# Fitting a minibinder to a Kribbella Holliday junction resolvase

How does a small protein grip a surface where charged side chains crowd around a few greasy ones? Burying nonpolar groups pays, but stripping water from a charge is costly unless a partner replaces it. That is the problem at this largely helical site on Holliday junction resolvase from Kribbella. All structures and outcomes here are computed, with no experiment behind them.

The target: MTSANKAKGARWELDIVRYLAAVFGRKVRRPHAEGFEDVGDIHVSPFCLQAKNYADVGTALRVGVAGAELQAARAEEKYGVAVIKRRGKGAADAYVAMSLAAFRDLVEEYHALAEDAWKYRELSR

The starting binder, 66 residues forming two helices: SERRRRIIRRFIKAAREIIAISRRELRYLAEKAGDGMSPENAGKARSWSRELAAAQRDLVRLQGLL

A model of the two together, with the target as the first chain:
Amino acid sequence: MTSANKAKGARWELDIVRYLAAVFGRKVRRPHAEGFEDVGDIHVSPFCLQAKNYADVGTALRVGVAGAELQAARAEEKYGVAVIKRRGKGAADAYVAMSLAAFRDLVEEYHALAEDAWKYRELSR
Amino acid sequence: SERRRRIIRRFIKAAREIIAISRRELRYLAEKAGDGMSPENAGKARSWSRELAAAQRDLVRLQGLL
């Protein structure tokens, strides 16, 4: 039971890594856990991704979102997201979950960056 | 900055959530065990205890950053 669940979770993590690495290459990282701190999640800065392959999606969301946020804090990333396995679907169709507060902060950062890019283009005219 | 403080407050909420979840899981395992706990459930209890302690340390650290 526990060994089978570990293997299932590890396979899901690898599927996510393979999918993302096709675009992001070496920016996709899987830190090894050492000592008492376990950071076996997937990192694509500024995100910490926590893979969840649970039968109960509600539990996966509750544990996964809070867990990913805390792992992001530990890894000094800005955002934590849960990546939820869908039965019979590949990595591309997985659900990504985050709190609305985290999503708001992400959108705000995106708009700030877009504004800076616009200002640079105007000054370069 | 205000954006940094909002991120830290999000992380504080996440730490509190994990503390609450860990305590609930540990209570469940204790109630389920009665006089004895299976090796599997003992492993789960150790894992949740470790996560609880870590989240408590994170909470203190994060609060100190405000």

Every edit is to the binder, and each design is compared with the parent sequence, the best so far.

## Design 1: Arg3 to His

Arg3, on the first helix, forms a salt bridge with target Glu108. What does His do to the interaction?

Result: Nothing notable; the predicted interaction holds, and the parent stays. His only grazes Glu108, so the bridge seems dispensable.

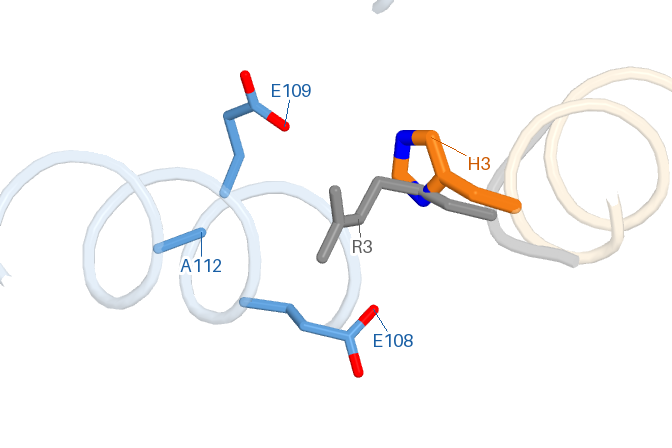
Arg3 to His near Glu108 and Glu109, with the old side chain gray, the new one orange and target residues blue. Throughout, dashed lines are the polar contacts of just the one model drawn; the text goes by what most predictions agree on, which may be fewer bonds.

## Design 2: Ile7 to Asn

Ile7, a turn further along, brushes target Lys78 and Asp105. What does Asn do to binding?

Result: Predicted binding holds steady, and the parent stays. Asn just reaches Asp105, suggesting that neither side chain contributes much.

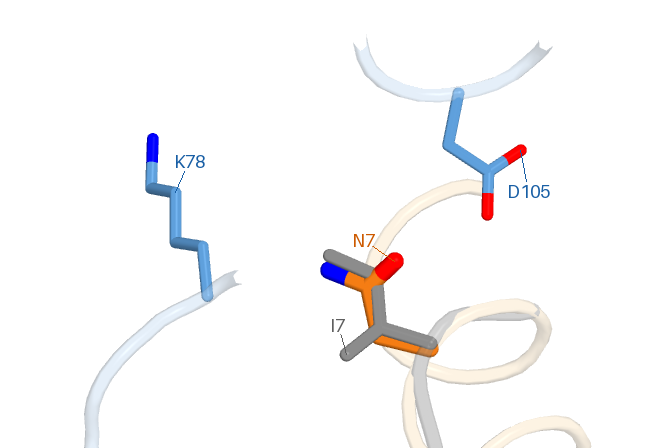
Ile7 to Asn beside target Lys78 and Asp105.

## Design 3: Ile7 to Phe

Which direction does binding move when the same lightly touching Ile7 becomes Phe?

Result: Upward, in the prediction, and this becomes the parent. The ring packs against target Lys78, Tyr79 and Asp105, probably filling space that Ile leaves open. Binder Arg3 also gains contacts with target Tyr79 and Glu109, though binder Phe11 loses target Ala72 and Lys78.

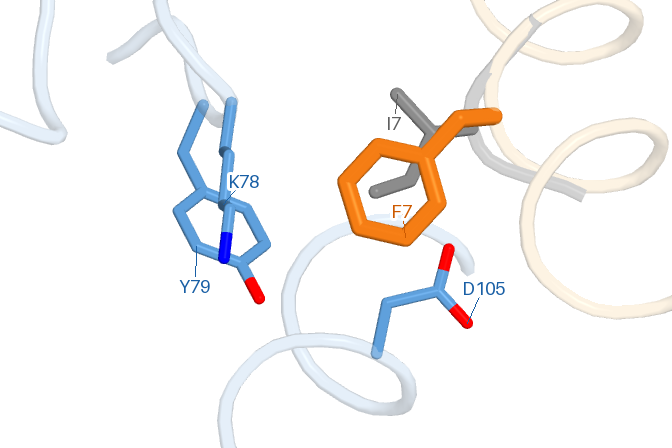
Ile7 to Phe with target Lys78, Tyr79 and Asp105.

## Design 4: Lys13 to Thr, Ala33 to Gly, Glu51 to Ser, Leu65 to Gln

Glu51, on the second helix, pairs with target Arg74. Lys13, Leu65 and the loop residue Ala33 make no lasting target contact. What is the net effect of these edits?

Result: A net gain in predicted binding, and all four enter the parent. No new residue touches the target steadily, and the salt bridge is gone, so the contacts do not explain the gain.

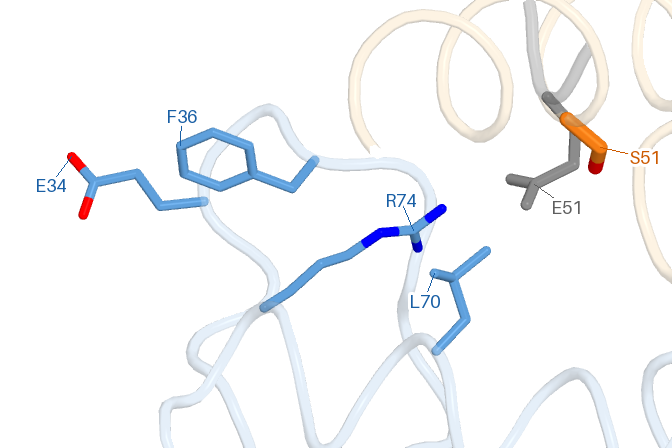
Glu51 to Ser near target Phe36, Leu70 and Arg74.

## Design 5: Arg10 to Gln, Arg50 to Pro

Arg10 bridges target Glu69 and Asp105, hydrogen-bonds to the Lys78 backbone and lies against Ala101 and Ala102. Arg50 pairs with target Glu37. What would you expect from Gln and Pro?

Result: Predicted binding weakens greatly, and the parent stays. No reliable binding arrangement emerges. Both charges vanish and proline may disrupt the second helix, so either edit could be responsible.

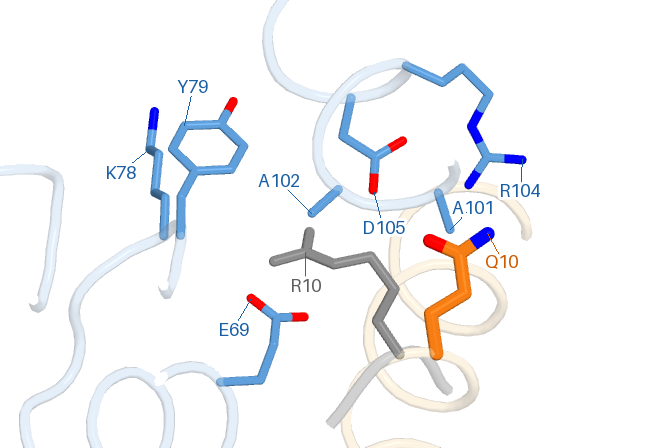
Arg10 to Gln, overlaid on the parent's pose, near target Glu69, Lys78 and Asp105.

## Design 6: Phe11 to Trp, Asp58 to Trp

Phe11 rests on target Glu69 and Ala73. Asp58, on the second helix, touches target Leu70 and pairs with Arg74. What happens with Trp at both positions?

Result: Predicted binding drops sharply, and the parent stays. Trp11 keeps only Ala73, Trp58 covers Leu70, Ala73 and Arg74 without a salt bridge, and binder Ile18 loses Leu70. The bulky rings may crowd this patch.

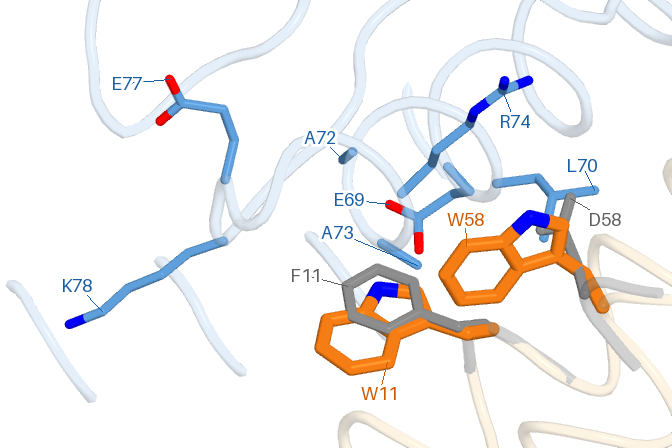
Phe11 to Trp and Asp58 to Trp around target Glu69, Leu70, Ala73 and Arg74.

## Design 7: Phe7 to Ile, Phe11 to Lys, Thr13 to Lys, Ala54 to Ser

Phe7 covers target Lys78, Tyr79 and Asp105, and Phe11 covers Glu69 and Ala73. Thr13 has no steady partner, while Ala54 skims target Arg74. What do these edits do to the interaction?

Result: They loosen the predicted interaction, so the parent stays. Ile7 retains only Lys78. Lys11 touches target Ala72 and Ala73 and hydrogen-bonds to the Glu77 and Lys78 backbone, while Ser54 bonds to Arg74. These additions apparently cannot replace the aromatic packing.

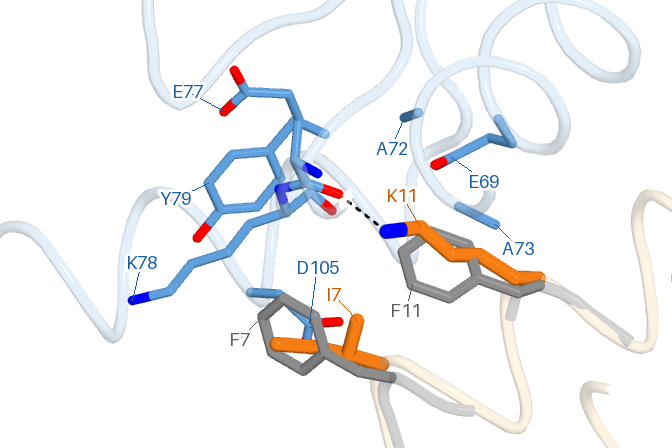
Phe11 to Lys and Phe7 to Ile near target Ala73, Glu77, Lys78 and Tyr79.

## Design 8: Ala15 to Tyr, Ile18 to Val

Both residues touch target Leu70, and Ile18 also meets Ala66 and Gly67. What do Tyr and Val do to binding?

Result: They weaken predicted binding severely, and the parent stays. Tyr15 adds target Ala73, and Val18 trades Gly67 for Phe36. Binder Ala14, Ile21 and Asp58 all lose contacts, perhaps because the ring props the surfaces apart.

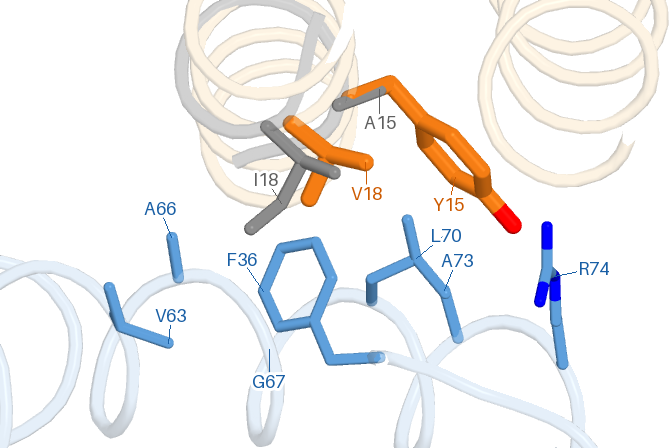
Ile18 to Val and Ala15 to Tyr near target Ala66, Leu70 and Ala73.

## Design 9: Arg3 to Tyr, Ala54 to Arg

Arg3 now pairs with target Glu108 and Glu109 but sits near positive Lys78. Ala54 skims target Arg74. Which way does binding move?

Result: Predicted binding stays flat, and the parent stays. Tyr3 merely brushes those partners, again suggesting a tolerant position. Arg54 packs against Arg74, where repulsion may offset the added contact.

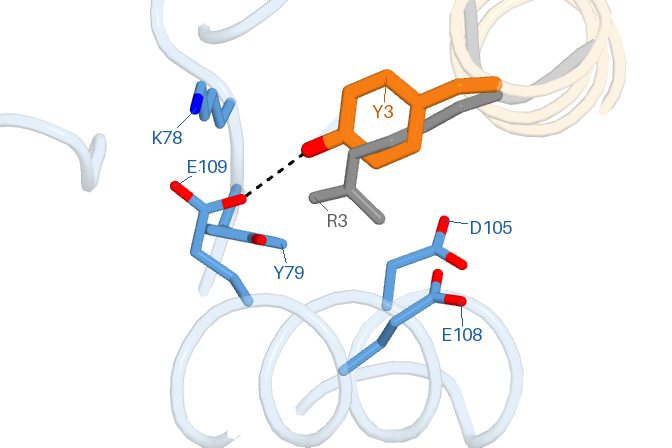
Arg3 to Tyr near target Lys78, Glu108 and Glu109.

## Design 10: Phe11 to Gln, Glu17 to Phe, Asp58 to Ile, Leu62 to Val

Phe11 lies on target Glu69 and Ala73, Glu17 on Ala66, and Asp58 on Leu70 and Arg74. Leu62 grazes target Leu70 and Ala73. What is the net effect?

Result: A large net loss in predicted binding, so the parent stays. The complex cannot be modelled with confidence. Losing the ring and the salt bridge could both matter, but no edit is isolated.

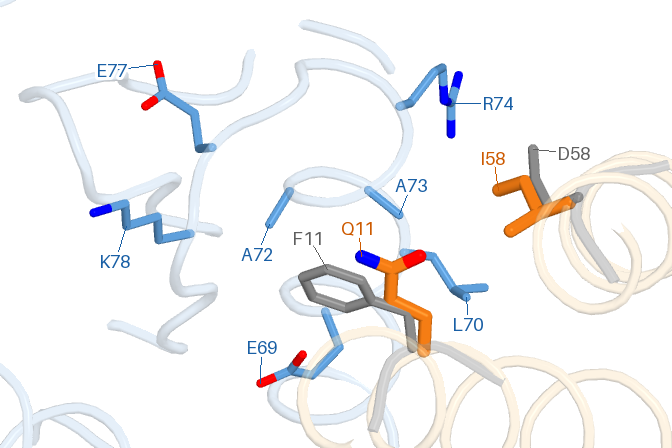
Phe11 to Gln and Asp58 to Ile near target Glu69, Ala73 and Arg74.

## Design 11: Arg10 to Lys, Ala14 to Tyr

Arg10 links target Glu69, Asp105 and the Lys78 backbone, while Ala14 sits against target Ala66 and Glu69. What would you expect of Lys and Tyr?

Result: Much weaker predicted binding, with no trustworthy placement; the parent stays. Lys keeps the charge but lacks arginine's broad hydrogen-bonding head, and Tyr may not fit where Ala does.

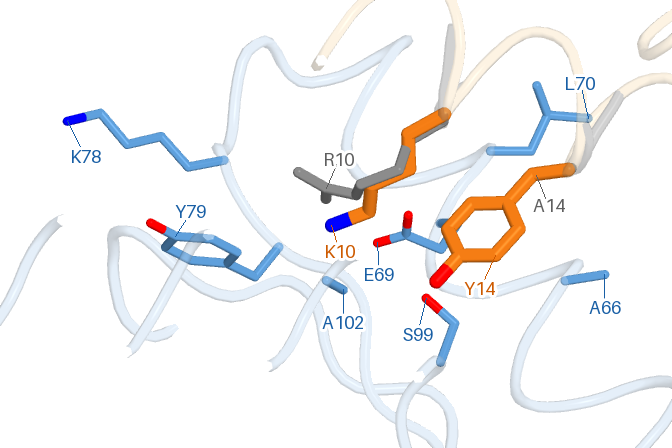
Arg10 to Lys and Ala14 to Tyr, overlaid on the parent's pose, near target Ala66, Glu69 and Lys78.

## Design 12: Phe7 to Val, Ala14 to Arg, Ala15 to Thr, Glu17 to Asn

Phe7 covers target Lys78, Tyr79 and Asp105. Between them, Ala14, Ala15 and Glu17 touch target Ala66, Glu69 and Leu70. What happens to binding?

Result: It likely falls a long way, and the parent stays. The binder finds no convincing position. Plausible causes include the lost ring, crowding by Arg14 and a helix made less stable by Val, Thr and Asn.

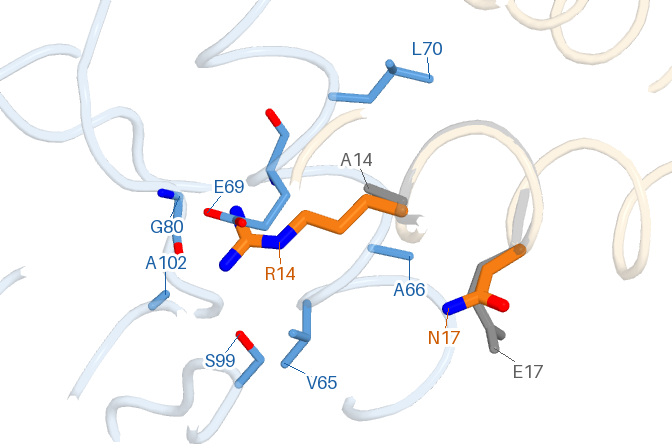
Ala14 to Arg and Glu17 to Asn, overlaid on the parent's pose, near target Ala66, Glu69 and Leu70.

## Design 13: Phe7 to Tyr, Ile18 to Met

Phe7 lies against target Lys78, Tyr79 and Asp105, and Ile18 against Ala66, Gly67 and Leu70. What do Tyr and Met do to the interaction?

Result: They tighten the predicted interaction, and both enter the parent. Tyr7 keeps the packing and adds a hydrogen bond to Tyr79. Met18 holds Ala66 and Leu70, though binder Ala15 loses Leu70. The new bond may help, but so may methionine's flexibility.

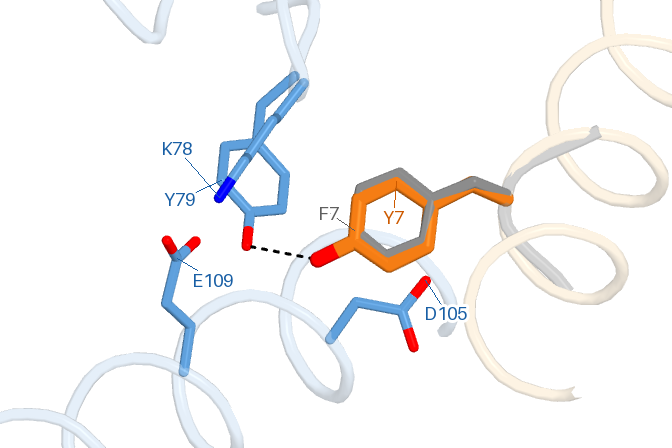
Phe7 to Tyr with target Lys78, Tyr79 and Asp105.

## Design 14: Leu62 to Ile

Leu62, late in the second helix, only grazes target Ala73. What does its isomer do to binding?

Result: It weakens predicted binding, so the parent stays. Ile lightly touches target Leu70 and Ala73, which explains little. Its branching near the backbone may suit the helix less well.

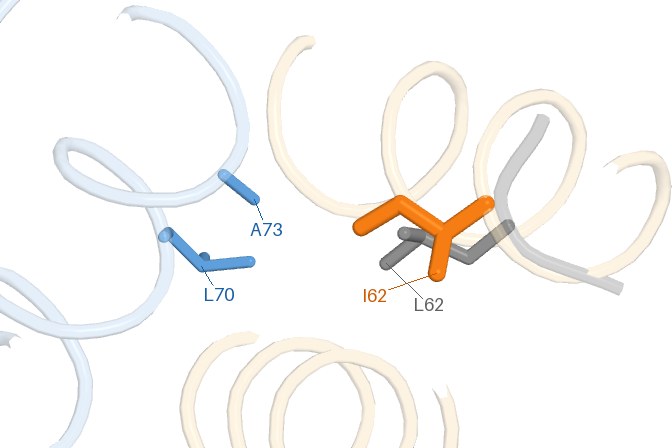
Leu62 to Ile near target Leu70 and Ala73.

## Design 15: Glu40 to Ala

Glu40, early in the second helix, brushes target Met1 and Thr2. Which direction does binding move with Ala?

Result: Nowhere; the prediction is about level, and the parent stays. Ala has no steady contact, so that light touch probably matters little.

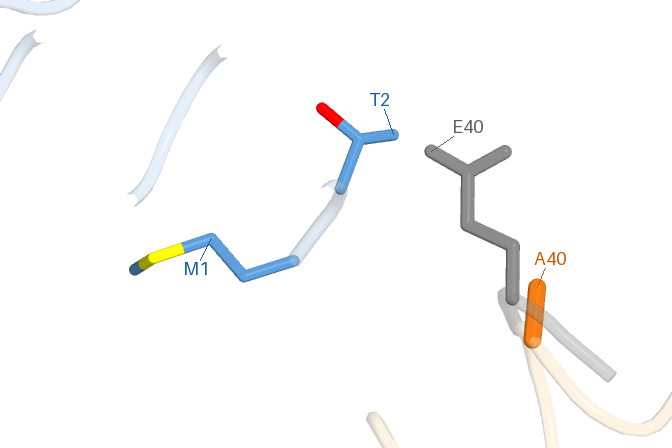
Glu40 to Ala near target Met1 and Thr2.

## Design 16: Tyr7 to Ile, Phe11 to Lys, Ala14 to Ser, Glu40 to Arg

Tyr7 covers target Lys78, Tyr79 and Asp105. Phe11 and Ala14 share target Glu69, also touching Ala73 and Leu70 respectively, and Glu40 brushes Met1 and Thr2. What is the net effect?

Result: A net loss in predicted binding; the parent stays. Ile7 keeps only Lys78, Ser14 trades Leu70 for target Ala66, and Arg40 grazes Thr2. Lys11 pairs with Glu69 and bonds to the target backbone, yet polar gains again seem insufficient without the rings.

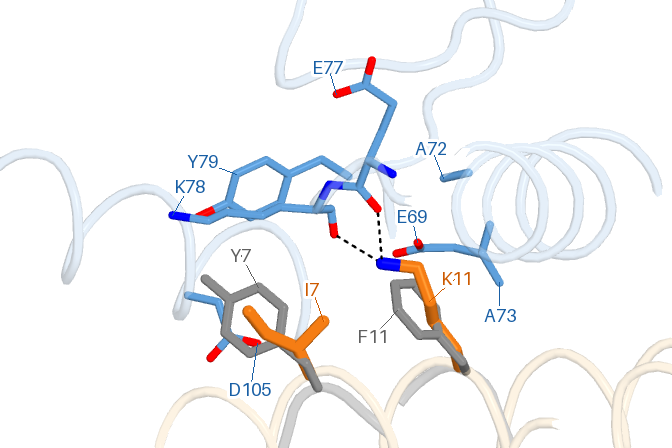
Phe11 to Lys and Tyr7 to Ile near target Glu69, Glu77, Lys78 and Tyr79.

## Design 17: Arg10 to Leu

Arg10 combines its bonds to target Glu69, Asp105 and Lys78 with packing against Ala101 and Ala102. What would you expect from Leu?

Result: Far weaker predicted binding, so the parent stays. Leu packs against Glu69 and both alanines but forms none of the polar bonds, and binder Tyr7 loses target Tyr79. This lone edit points to arginine's charged head as an anchor, consistent with the Gln and Lys designs.

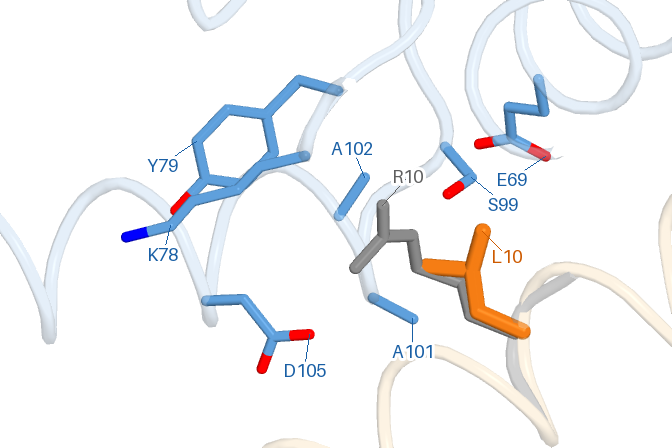
Arg10 to Leu among target Glu69, Ala101, Ala102 and Asp105.

## Design 18: Phe11 to Arg

Phe11 rests on target Glu69 and Ala73. What happens to binding with Arg?

Result: It likely goes down, and the parent stays. Arg keeps Ala73 and hydrogen-bonds to the backbone of target Glu77 and Lys78, but stops packing against Glu69. Phenylalanine's compact, flat ring probably fits this surface better.

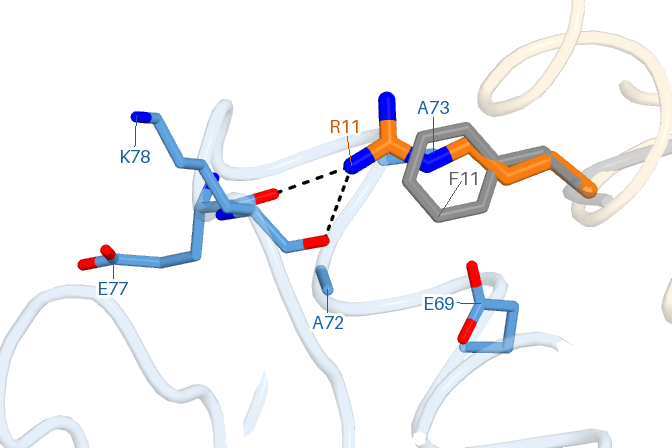
Phe11 to Arg near target Glu69, Ala73, Glu77 and Lys78.

## The final binder

Design 13 is the best overall: SERRRRYIRRFITAAREMIAISRRELRYLAEKGGDGMSPENAGKARSWSRSLAAAQRDLVRLQGQL

It carries Ile7 to Tyr, Lys13 to Thr, Ile18 to Met, Ala33 to Gly, Glu51 to Ser and Leu65 to Gln. Its interface is modelled with confidence, and its predicted binding is far better than at the start.

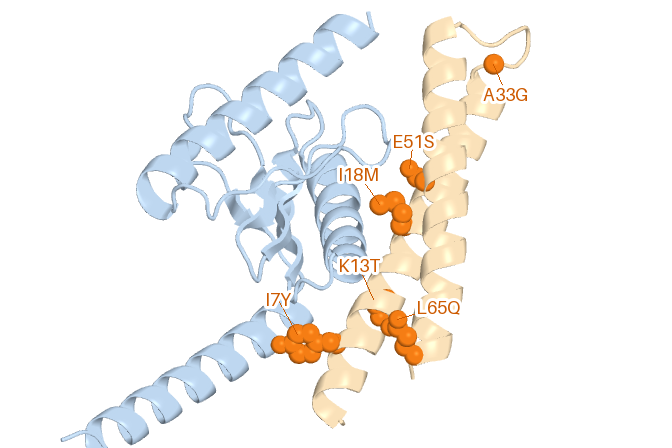
The final complex, target pale blue and binder pale orange, with side chains that differ from the start as orange spheres.

## What does this target want?

The predictions favor a first helix that places Arg10 between target Glu69 and Asp105, flanked by rings: Tyr7 or Phe7 against target Lys78 and Tyr79, and Phe11 against target Glu69 and Ala73. They also favor small residues at binder positions 14 and 15, Met or Ile at 18 over target Ala66 and Leu70, and Asp58 paired with target Arg74, although these are tested only in combinations. Binder Ile21 and Trp48 pack against target Val63 but are never varied, while positions 3 and 40 appear tolerant.

On this evidence, avoid replacing binder Arg10, trading the rings for polar contacts, adding bulk near target Leu70, or putting Ile in place of binder Leu62.